The target is the PTS system mannose-specific EIIBCA component from the Terrabacteria group, or possibly one domain of it: MEIDKILDDNLILNDLKAESKIQVLEKLSEVLKENEYISEVDGFVKDVLEREKLGVTGIGNFVAIPHGQSDYVNETTIAIGKLNKEIEWESLDNNGVRIVILFVVKNDKNFADEHLKLLSKVASNLANEDILKKLLSADSKEEIKNCFRS

The starting binder is a nanobody (VHH): EVQLVESGGGLVKPGGSLRLSCAASGFTFSIVSMAWFRQAPGKEREFVSAINSGGSTNYADSVKGRFTISRDNAKNSLYLQMNSLRAEDTAVYYCARYRGPAGYVTVSQVLRWGQGTLVTVSS

Computed backbone of the complex, before any changes:
Amino acid sequence: MEIDKILDDNLILNDLKAESKIQVLEKLSEVLKENEYISEVDGFVKDVLEREKLGVTGIGNFVAIPHGQSDYVNETTIAIGKLNKEIEWESLDNNGVRIVILFVVKNDKNFADEHLKLLSKVASNLANEDILKKLLSADSKEEIKNCFRS
Amino acid sequence: EVQLVESGGGLVKPGGSLRLSCAASGFTFSIVSMAWFRQAPGKEREFVSAINSGGSTNYADSVKGRFTISRDNAKNSLYLQMNSLRAEDTAVYYCARYRGPAGYVTVSQVLRWGQGTLVTVSS
């Protein structure tokens, strides 16, 4: 399964407590920093928020897919937060979100093609509404990972 | 400062047991993935076992059923229980902090190495 080649279990927070978009991004970034995927929390969060101004990242079914392409990124990856409650997030269906899938992308003129291909495959899976519904019902890290395996 | 300090190596006869320990400091141990590697004389460093922050484990085929990796997050410690030791297990064993997907962990995923502890299995 392609997700097993990029998703670090340490970057899945399956019971994330947060009240706002900024709190979600800060908590995911703290885990990214501790695992050395990013070098700095506040600068990375600022870069994600600047990109949020360019378009809506809530894709419906309570899922958001924010992106952080940043000089603070040491290695391309994804981080997943499943929230314990719905929060406000700009979404195509005008609902809030419960699942945040943060795409963490290294700034590199010579892209690491393999990682970008894996991220593209994850993003294309998120066009499948059945996968989004499975993510809502998943309560563990393993259940979250299983949503991408089929 | 990230530090990984191994202990528990020594001389043991075939069929015997040893328990290796690794004391970790300088990072939040409970939220990271850890591994053991080993290097026999004249050979490349090879994966032995890994454990993620949630306790899920993986083992190299050559050690499955004989070695058990574990962690104690309260003591910031990683362990390797080695049973039914064989001469081919003779190596320097390294504690490692790694990132990335689980499974067969490669050297390129390792962020920090310990100094190593020697295990010698001989009659």

The site is largely acidic and centres on target residues D4 to N10, E30 to Y37, and E75. In the starting binder, CDR1 lays T28 and I31 against the target's helical E34, while binder S33, N52 and S53 hydrogen-bond to the target loop at D9 and N10. CDR3 sends R97 and R112 to target E36 and R99 to target E75, with binder G100 and P101 running along the target's N-terminal stretch. Numbering is sequential along each chain and follows no antibody scheme. All structures and outcomes here are computed, and none has been tested experimentally.

Each step is made on, and compared with, the best design so far, called the reference. Initially this is the starting binder.

Step 1 combines T28->I, S33->T and R112->I, and is predicted to impair binding. In the reference, binder T28 and S33 hydrogen-bond to target E34 and N10, and binder R112 forms a salt bridge with target E36. Isoleucine offers neither a hydroxyl nor a charge, which may explain the loss, but the variant has no reliable placement on the target and the mutations cannot be judged separately.

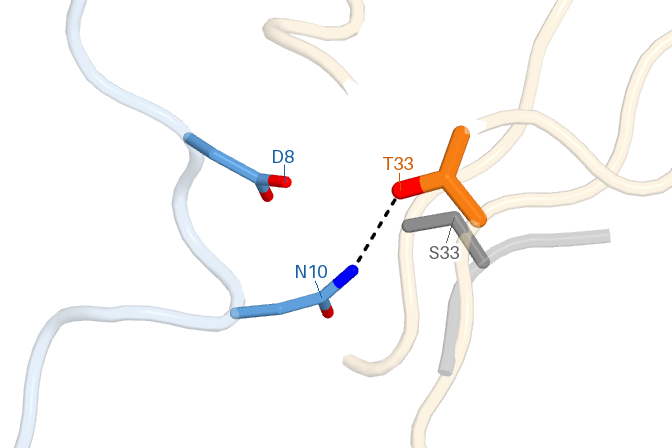
S33->T near target D8 and N10, with the old side chain gray, the new one orange and target residues blue. In every panel, a dashed line is a polar contact in that particular model; the text counts only contacts that most of the models share.

Step 2, with F27->N, V32->Q and R112->H, gives a poorer predicted binder. Binder F27 and V32 only graze the target, so their role may be to support CDR1. Histidine, short and mostly neutral, is unlikely to preserve the salt bridge from binder R112 to target E36. The new complex is too uncertain to check either idea.

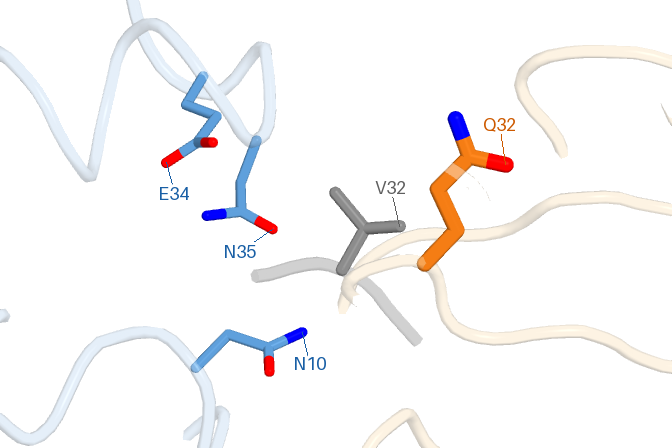
V32->Q beside target N10, E34 and N35.

Step 3 makes T28->K, R99->Y and P101->H, for a predicted loss. The mutations remove the binder hydroxyl that bonds to target E34, the charge that pairs with target E75, and the proline ring that rests on target D4, K5 and I6. Any of these could matter, and the replacements' contacts cannot be read with confidence.

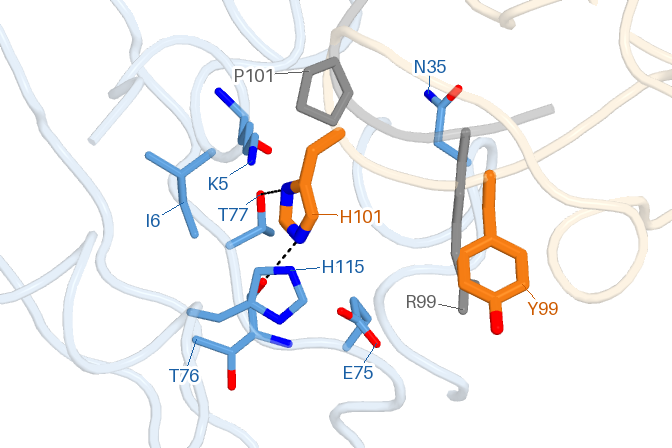
P101->H and R99->Y with target K5, I6, N35, E75 and neighbouring residues.

Step 4 tests P101->T alone and is predicted to impair binding. Proline both lies against target D4 to I6 and restricts the binder's backbone, so threonine may loosen CDR3 more than this particular reference can afford. No dependable structure shows what the threonine does instead.

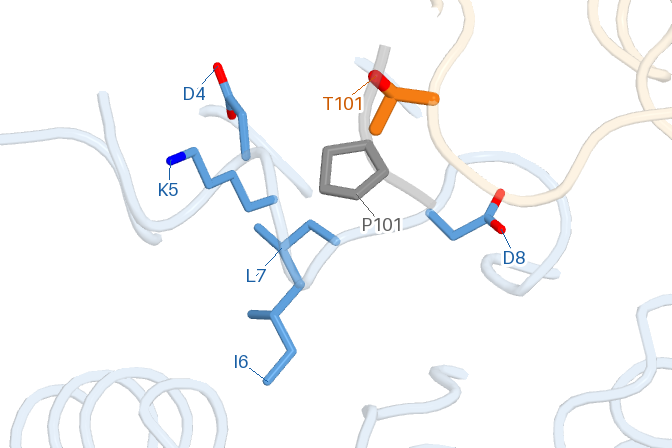
P101->T along target D4 to D8.

Step 5 brings together V32->Y, R99->H and P101->F, and the result is a poorer predicted binder. Large rings replace the compact binder V32 and P101, and histidine probably cannot reproduce the salt bridge to target E75. Crowding and lost charge are both plausible causes, though the variant's position on the target is unresolved.

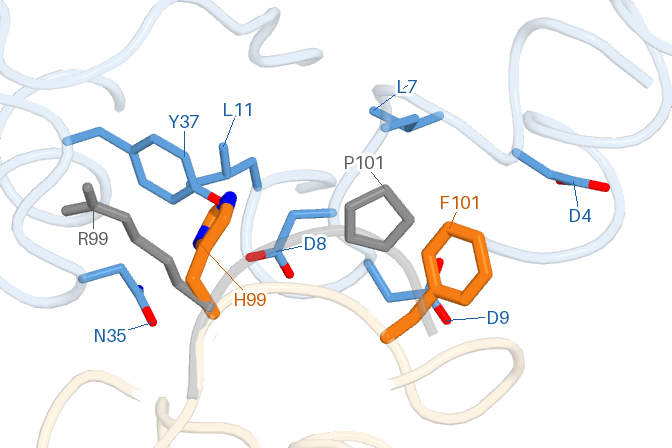
R99->H and P101->F, laid onto the reference pose, near target D4, L7, D8, N35 and Y37.

Step 6, the single mutation R99->K, is a predicted loss. Binder R99 pairs with target E75, lies against Y37 and hydrogen-bonds to the backbone of E36. Lysine keeps the charge yet yields no trustworthy pose, suggesting that this spot also needs arginine's reach and its flat guanidinium group, which donates hydrogen bonds in several directions.

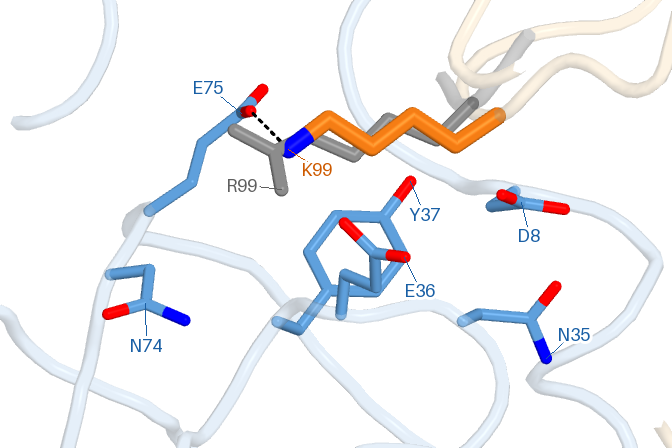
R99->K among target N35, E36, Y37 and E75.

Step 7 makes L111->V and is predicted to impair binding. Binder L111 rests against target E36, the glutamate held by binder R97 and R112. Valine is also hydrophobic but one carbon shorter, so it may fail to reach, although the modelled complex is too doubtful to confirm this.

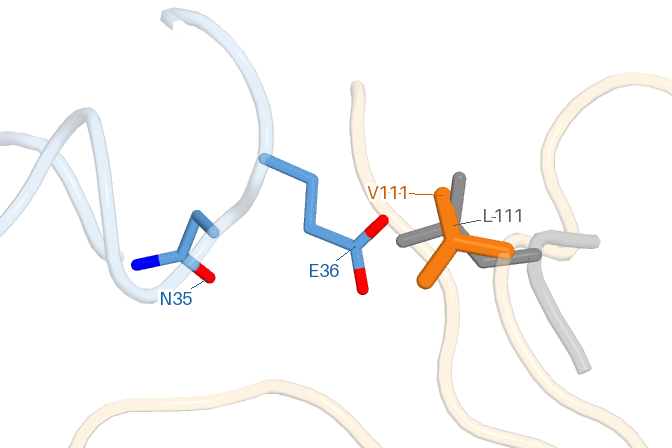
L111->V next to target N35 and E36.

Step 8, P101->D, gives a poorer predicted binder. It trades the ring that sits on target D4, K5 and I6 for a negative charge near target D4 and D8. Repulsion and a more flexible loop are reasonable inferences, with no settled pose to distinguish them. The starting binder remains the reference.

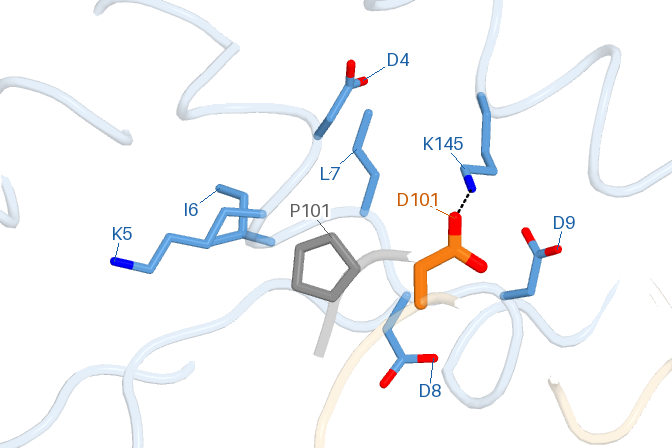
P101->D with target D4 to D9 and K145.

Step 9, I31->Y, is predicted to improve binding. Binder I31 lies against target E34 alone, whereas Y31 spreads across E30, V31 and E34 of the target helix and adds a backbone hydrogen bond to target N35. The broad ring appears to cover surface that isoleucine cannot reach, and tyrosine suits a patch of mixed polar and nonpolar character. Y31 is carried into the new reference.

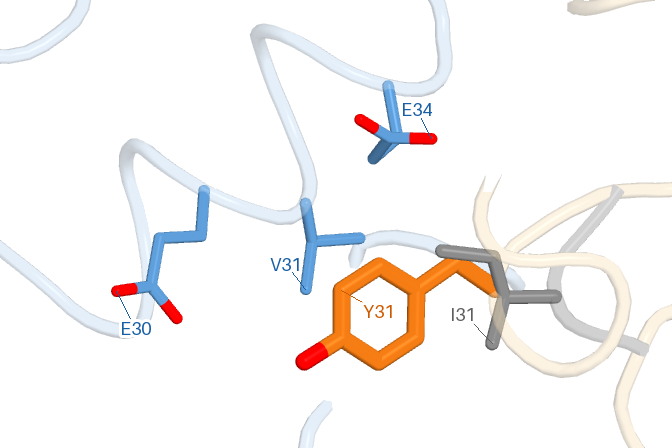
I31->Y beside target E30, V31 and E34.

Step 10 applies Y31->D, S33->L and P101->D, and is a large predicted loss. Both new aspartates would face acidic parts of the target, one at E30 and E34 and the other near D4. Leucine also puts bulk where binder S33 hydrogen-bonds to target N10. Each is a plausible liability, but the variant cannot be placed reliably.

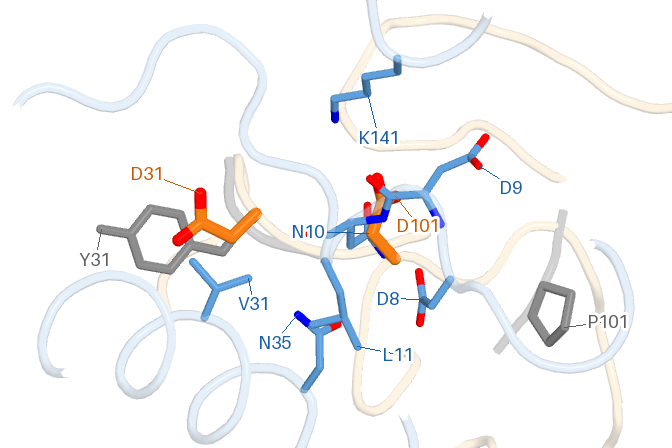
P101->D and Y31->D, laid onto the reference pose, with target D8 to L11, V31, N35 and K141.

Step 11 repeats P101->T, now alongside Y31, and leaves predicted binding about unchanged. Binder T101 still touches target D4 and hydrogen-bonds to the backbones of D4 and L7. Other contacts shift: binder S53 gains a bond to target K141, for example, while binder R97 loses its salt bridge to target E36. The contrast with step 4 suggests that a firmer hold through Y31 makes threonine tolerable. The reference keeps P101.

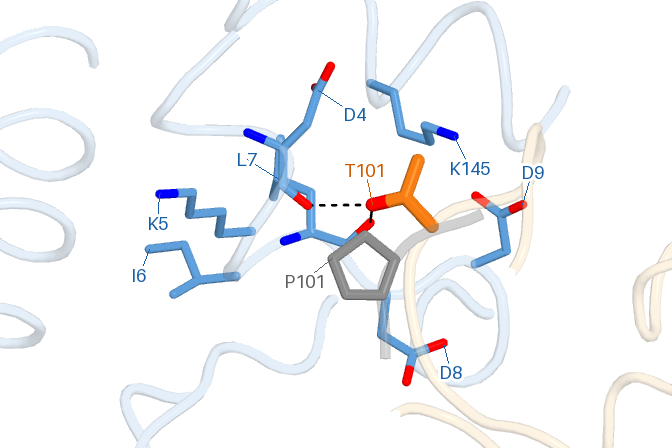
P101->T with target D4 to D9 and K145.

Step 12, with F27->L, G100->S and L111->N, is a much poorer predicted binder. The backbone of binder G100 hydrogen-bonds to target D8 and Y37, a close approach that a side chain could disturb. Asparagine also replaces the leucine that covers target E36, and losing binder F27 may unsettle CDR1. Without a credible complex, the blame cannot be divided.

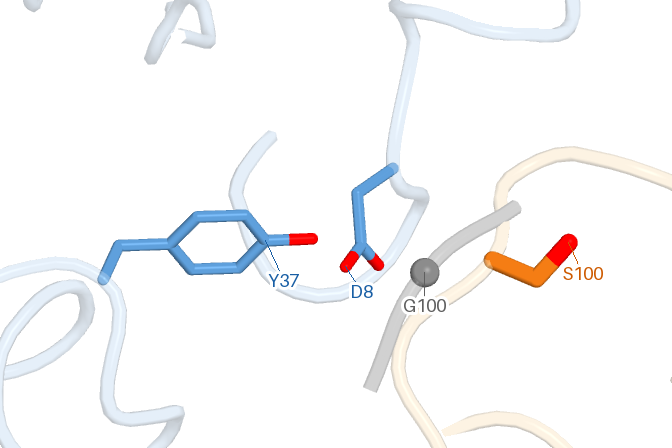
G100->S near target D8 and Y37.

Step 13 makes A102->V, for a predicted gain. Binder A102 only brushes target D9, and the valine has no consistent target contact. Elsewhere, binder Y104 comes to rest on target K5 while binder P101 loses touch with target D4. These contacts do not clearly explain the gain, though a branched side chain may alter the loop's shape. V102 joins the reference.

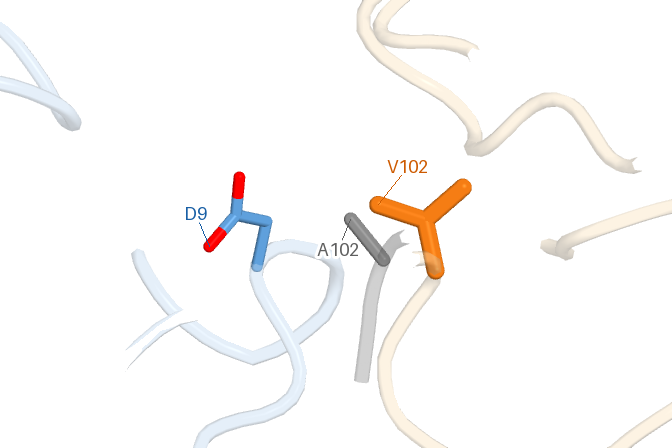
A102->V beside target D9.

Step 14 combines S33->G, S56->D and Y104->F, and is predicted to improve binding greatly. Binder G33 bonds to target N10 through its backbone, replacing the serine's hydrogen bond. Binder position 56 goes from skimming target D9 to skimming target K141, a better charge partner for aspartate, and binder F104 keeps the ring contact with target K5.

Nearby, binder S53 gains a hydrogen bond to target K141 and binder Y31 settles again on target E30 and V31, while binder G100 gives up its bond to target Y37. Removing the serine side chain may let CDR1 and CDR2 sit closer, but no mutation is isolated. All three pass into the reference.

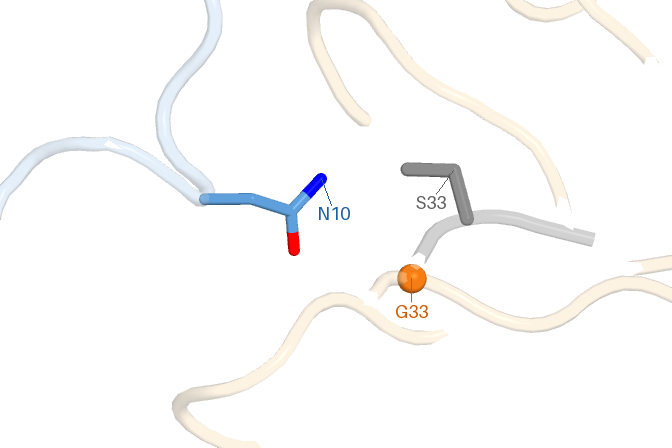
S33->G next to target N10.

Step 15 introduces F27->Y, R99->H and L111->E, and is a large predicted loss. The modelled binder moves to another surface, with its Y27 on target K46, H99 on target E19 and E111 bonded to target S20. Removing the arginine that pairs with target E75 while placing an acid beside target E36 probably makes the original site unfavorable, and the new contacts do not compensate.

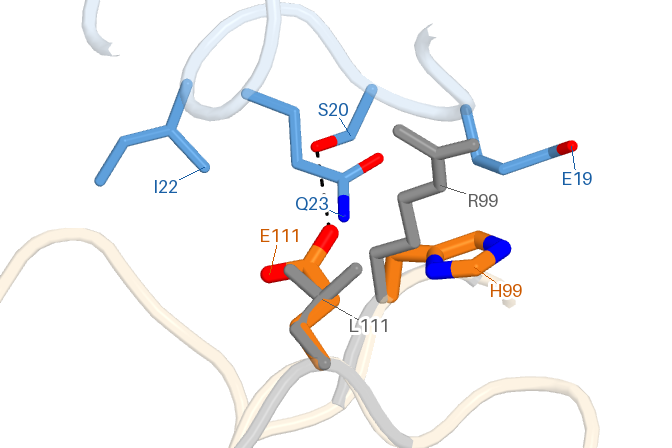
R99->H and L111->E, with the reference binder laid onto the variant's pose, near target E19, S20, I22 and Q23.

Step 16, G100->R alone, is predicted to impair binding severely. Binder G100 makes backbone hydrogen bonds to target D8 and N10, and arginine retains only the bond to D8. Binder P101 also lifts off target D4 and K5, and binder R97 loses its salt bridge to target E36, although binder V102 picks up target K5. Even on an acidic surface, room for the backbone seems to matter more here than added positive charge.

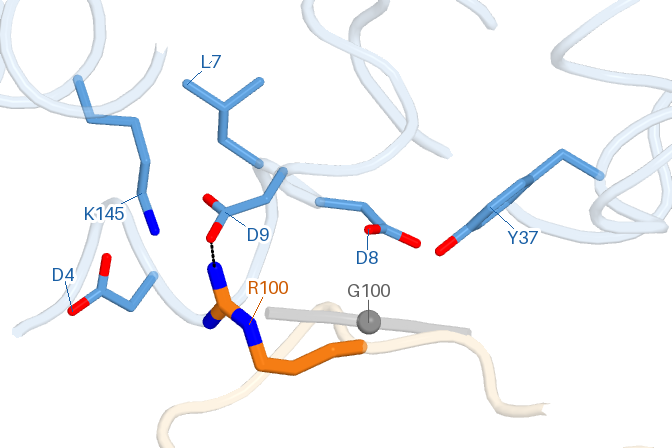
G100->R among target D4, L7, D8, D9, Y37 and K145.

Step 17 makes P101->V, V102->A and R112->Y, giving a far poorer predicted binder. Where binder P101 covers target D4, K5 and L7, valine reaches only D4. Binder V102, which in this reference lies on target D9 and bonds to it through the backbone, becomes an alanine that hardly meets it. Binder Y112 still hydrogen-bonds to target E36 but cannot form a salt bridge. The loss may reflect this thinning of contact across CDR3.

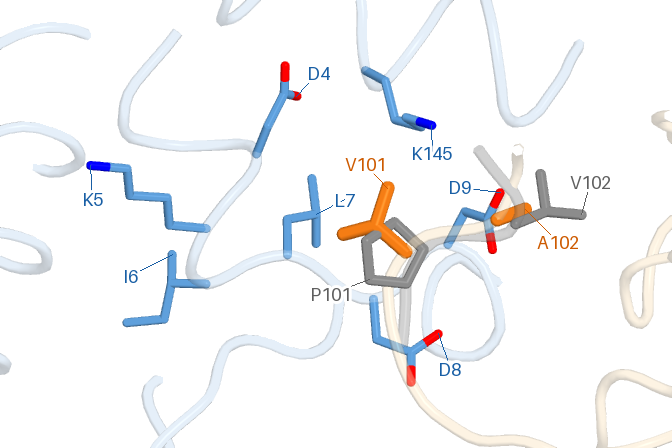
P101->V and V102->A along target D4 to D9 and K145.

Step 18, with T28->N, V32->S and P101->W, is a large predicted loss. Binder T28 and V32 both lie against target E34 in the reference, and their replacements offer less nonpolar surface. Tryptophan may also be too large for the proline's place against target D4, K5 and L7. The variant's pose is uncertain, so these reasons remain tentative.

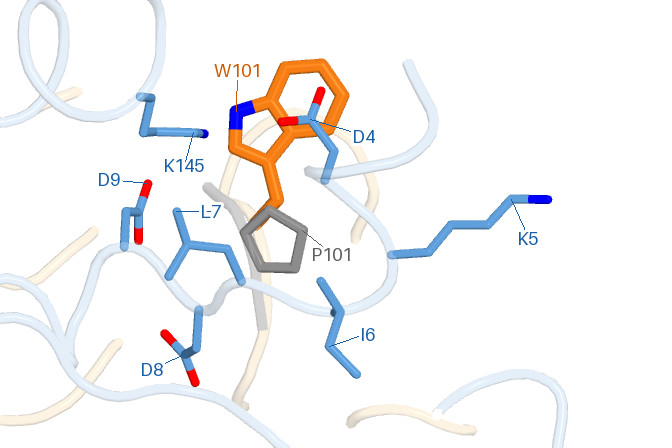
P101->W with target D4 to D9 and K145.

The best design overall is the reference from step 14, carrying I31->Y, S33->G, S56->D, A102->V and Y104->F. It is a far better predicted binder than the start, and its interface is modelled with confidence.

Its sequence is: EVQLVESGGGLVKPGGSLRLSCAASGFTFSYVGMAWFRQAPGKEREFVSAINSGGDTNYADSVKGRFTISRDNAKNSLYLQMNSLRAEDTAVYYCARYRGPVGFVTVSQVLRWGQGTLVTVSS

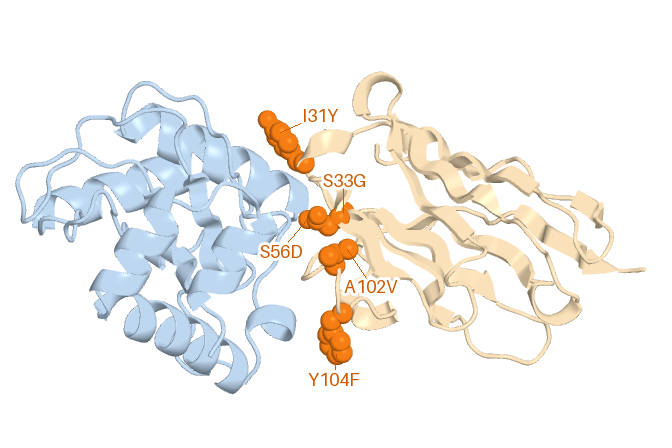
The whole final complex, with the target pale blue, the binder pale orange and side chains that differ from the start as orange spheres.

The predictions favor a binder that covers the target helix, approaches the D8 to N10 loop closely with its backbone, and meets the acids with well-placed arginines. On the helix, that means tyrosine at binder position 31, supported by T28 and V32 against target E34. At the loop, it means glycine at binder position 100, with N52 and S53 supplying hydrogen bonds. Valine is preferred to alanine at binder position 102, while G33, D56 and F104 are favored as a set. Proline is the safest choice at binder position 101, with threonine matching it only in the presence of Y31.

For the acids, the predictions favor binder R99 against target E75, where even lysine falls short, and binder R97, L111 and R112 around target E36. The case for R97 rests on contacts alone, and R112 is changed only alongside other residues. The changes to avoid are acidic side chains at binder positions 31, 101 and 111, bulk at 100, large rings at 101, and shortening L111, bearing in mind that several of these are seen only in combination.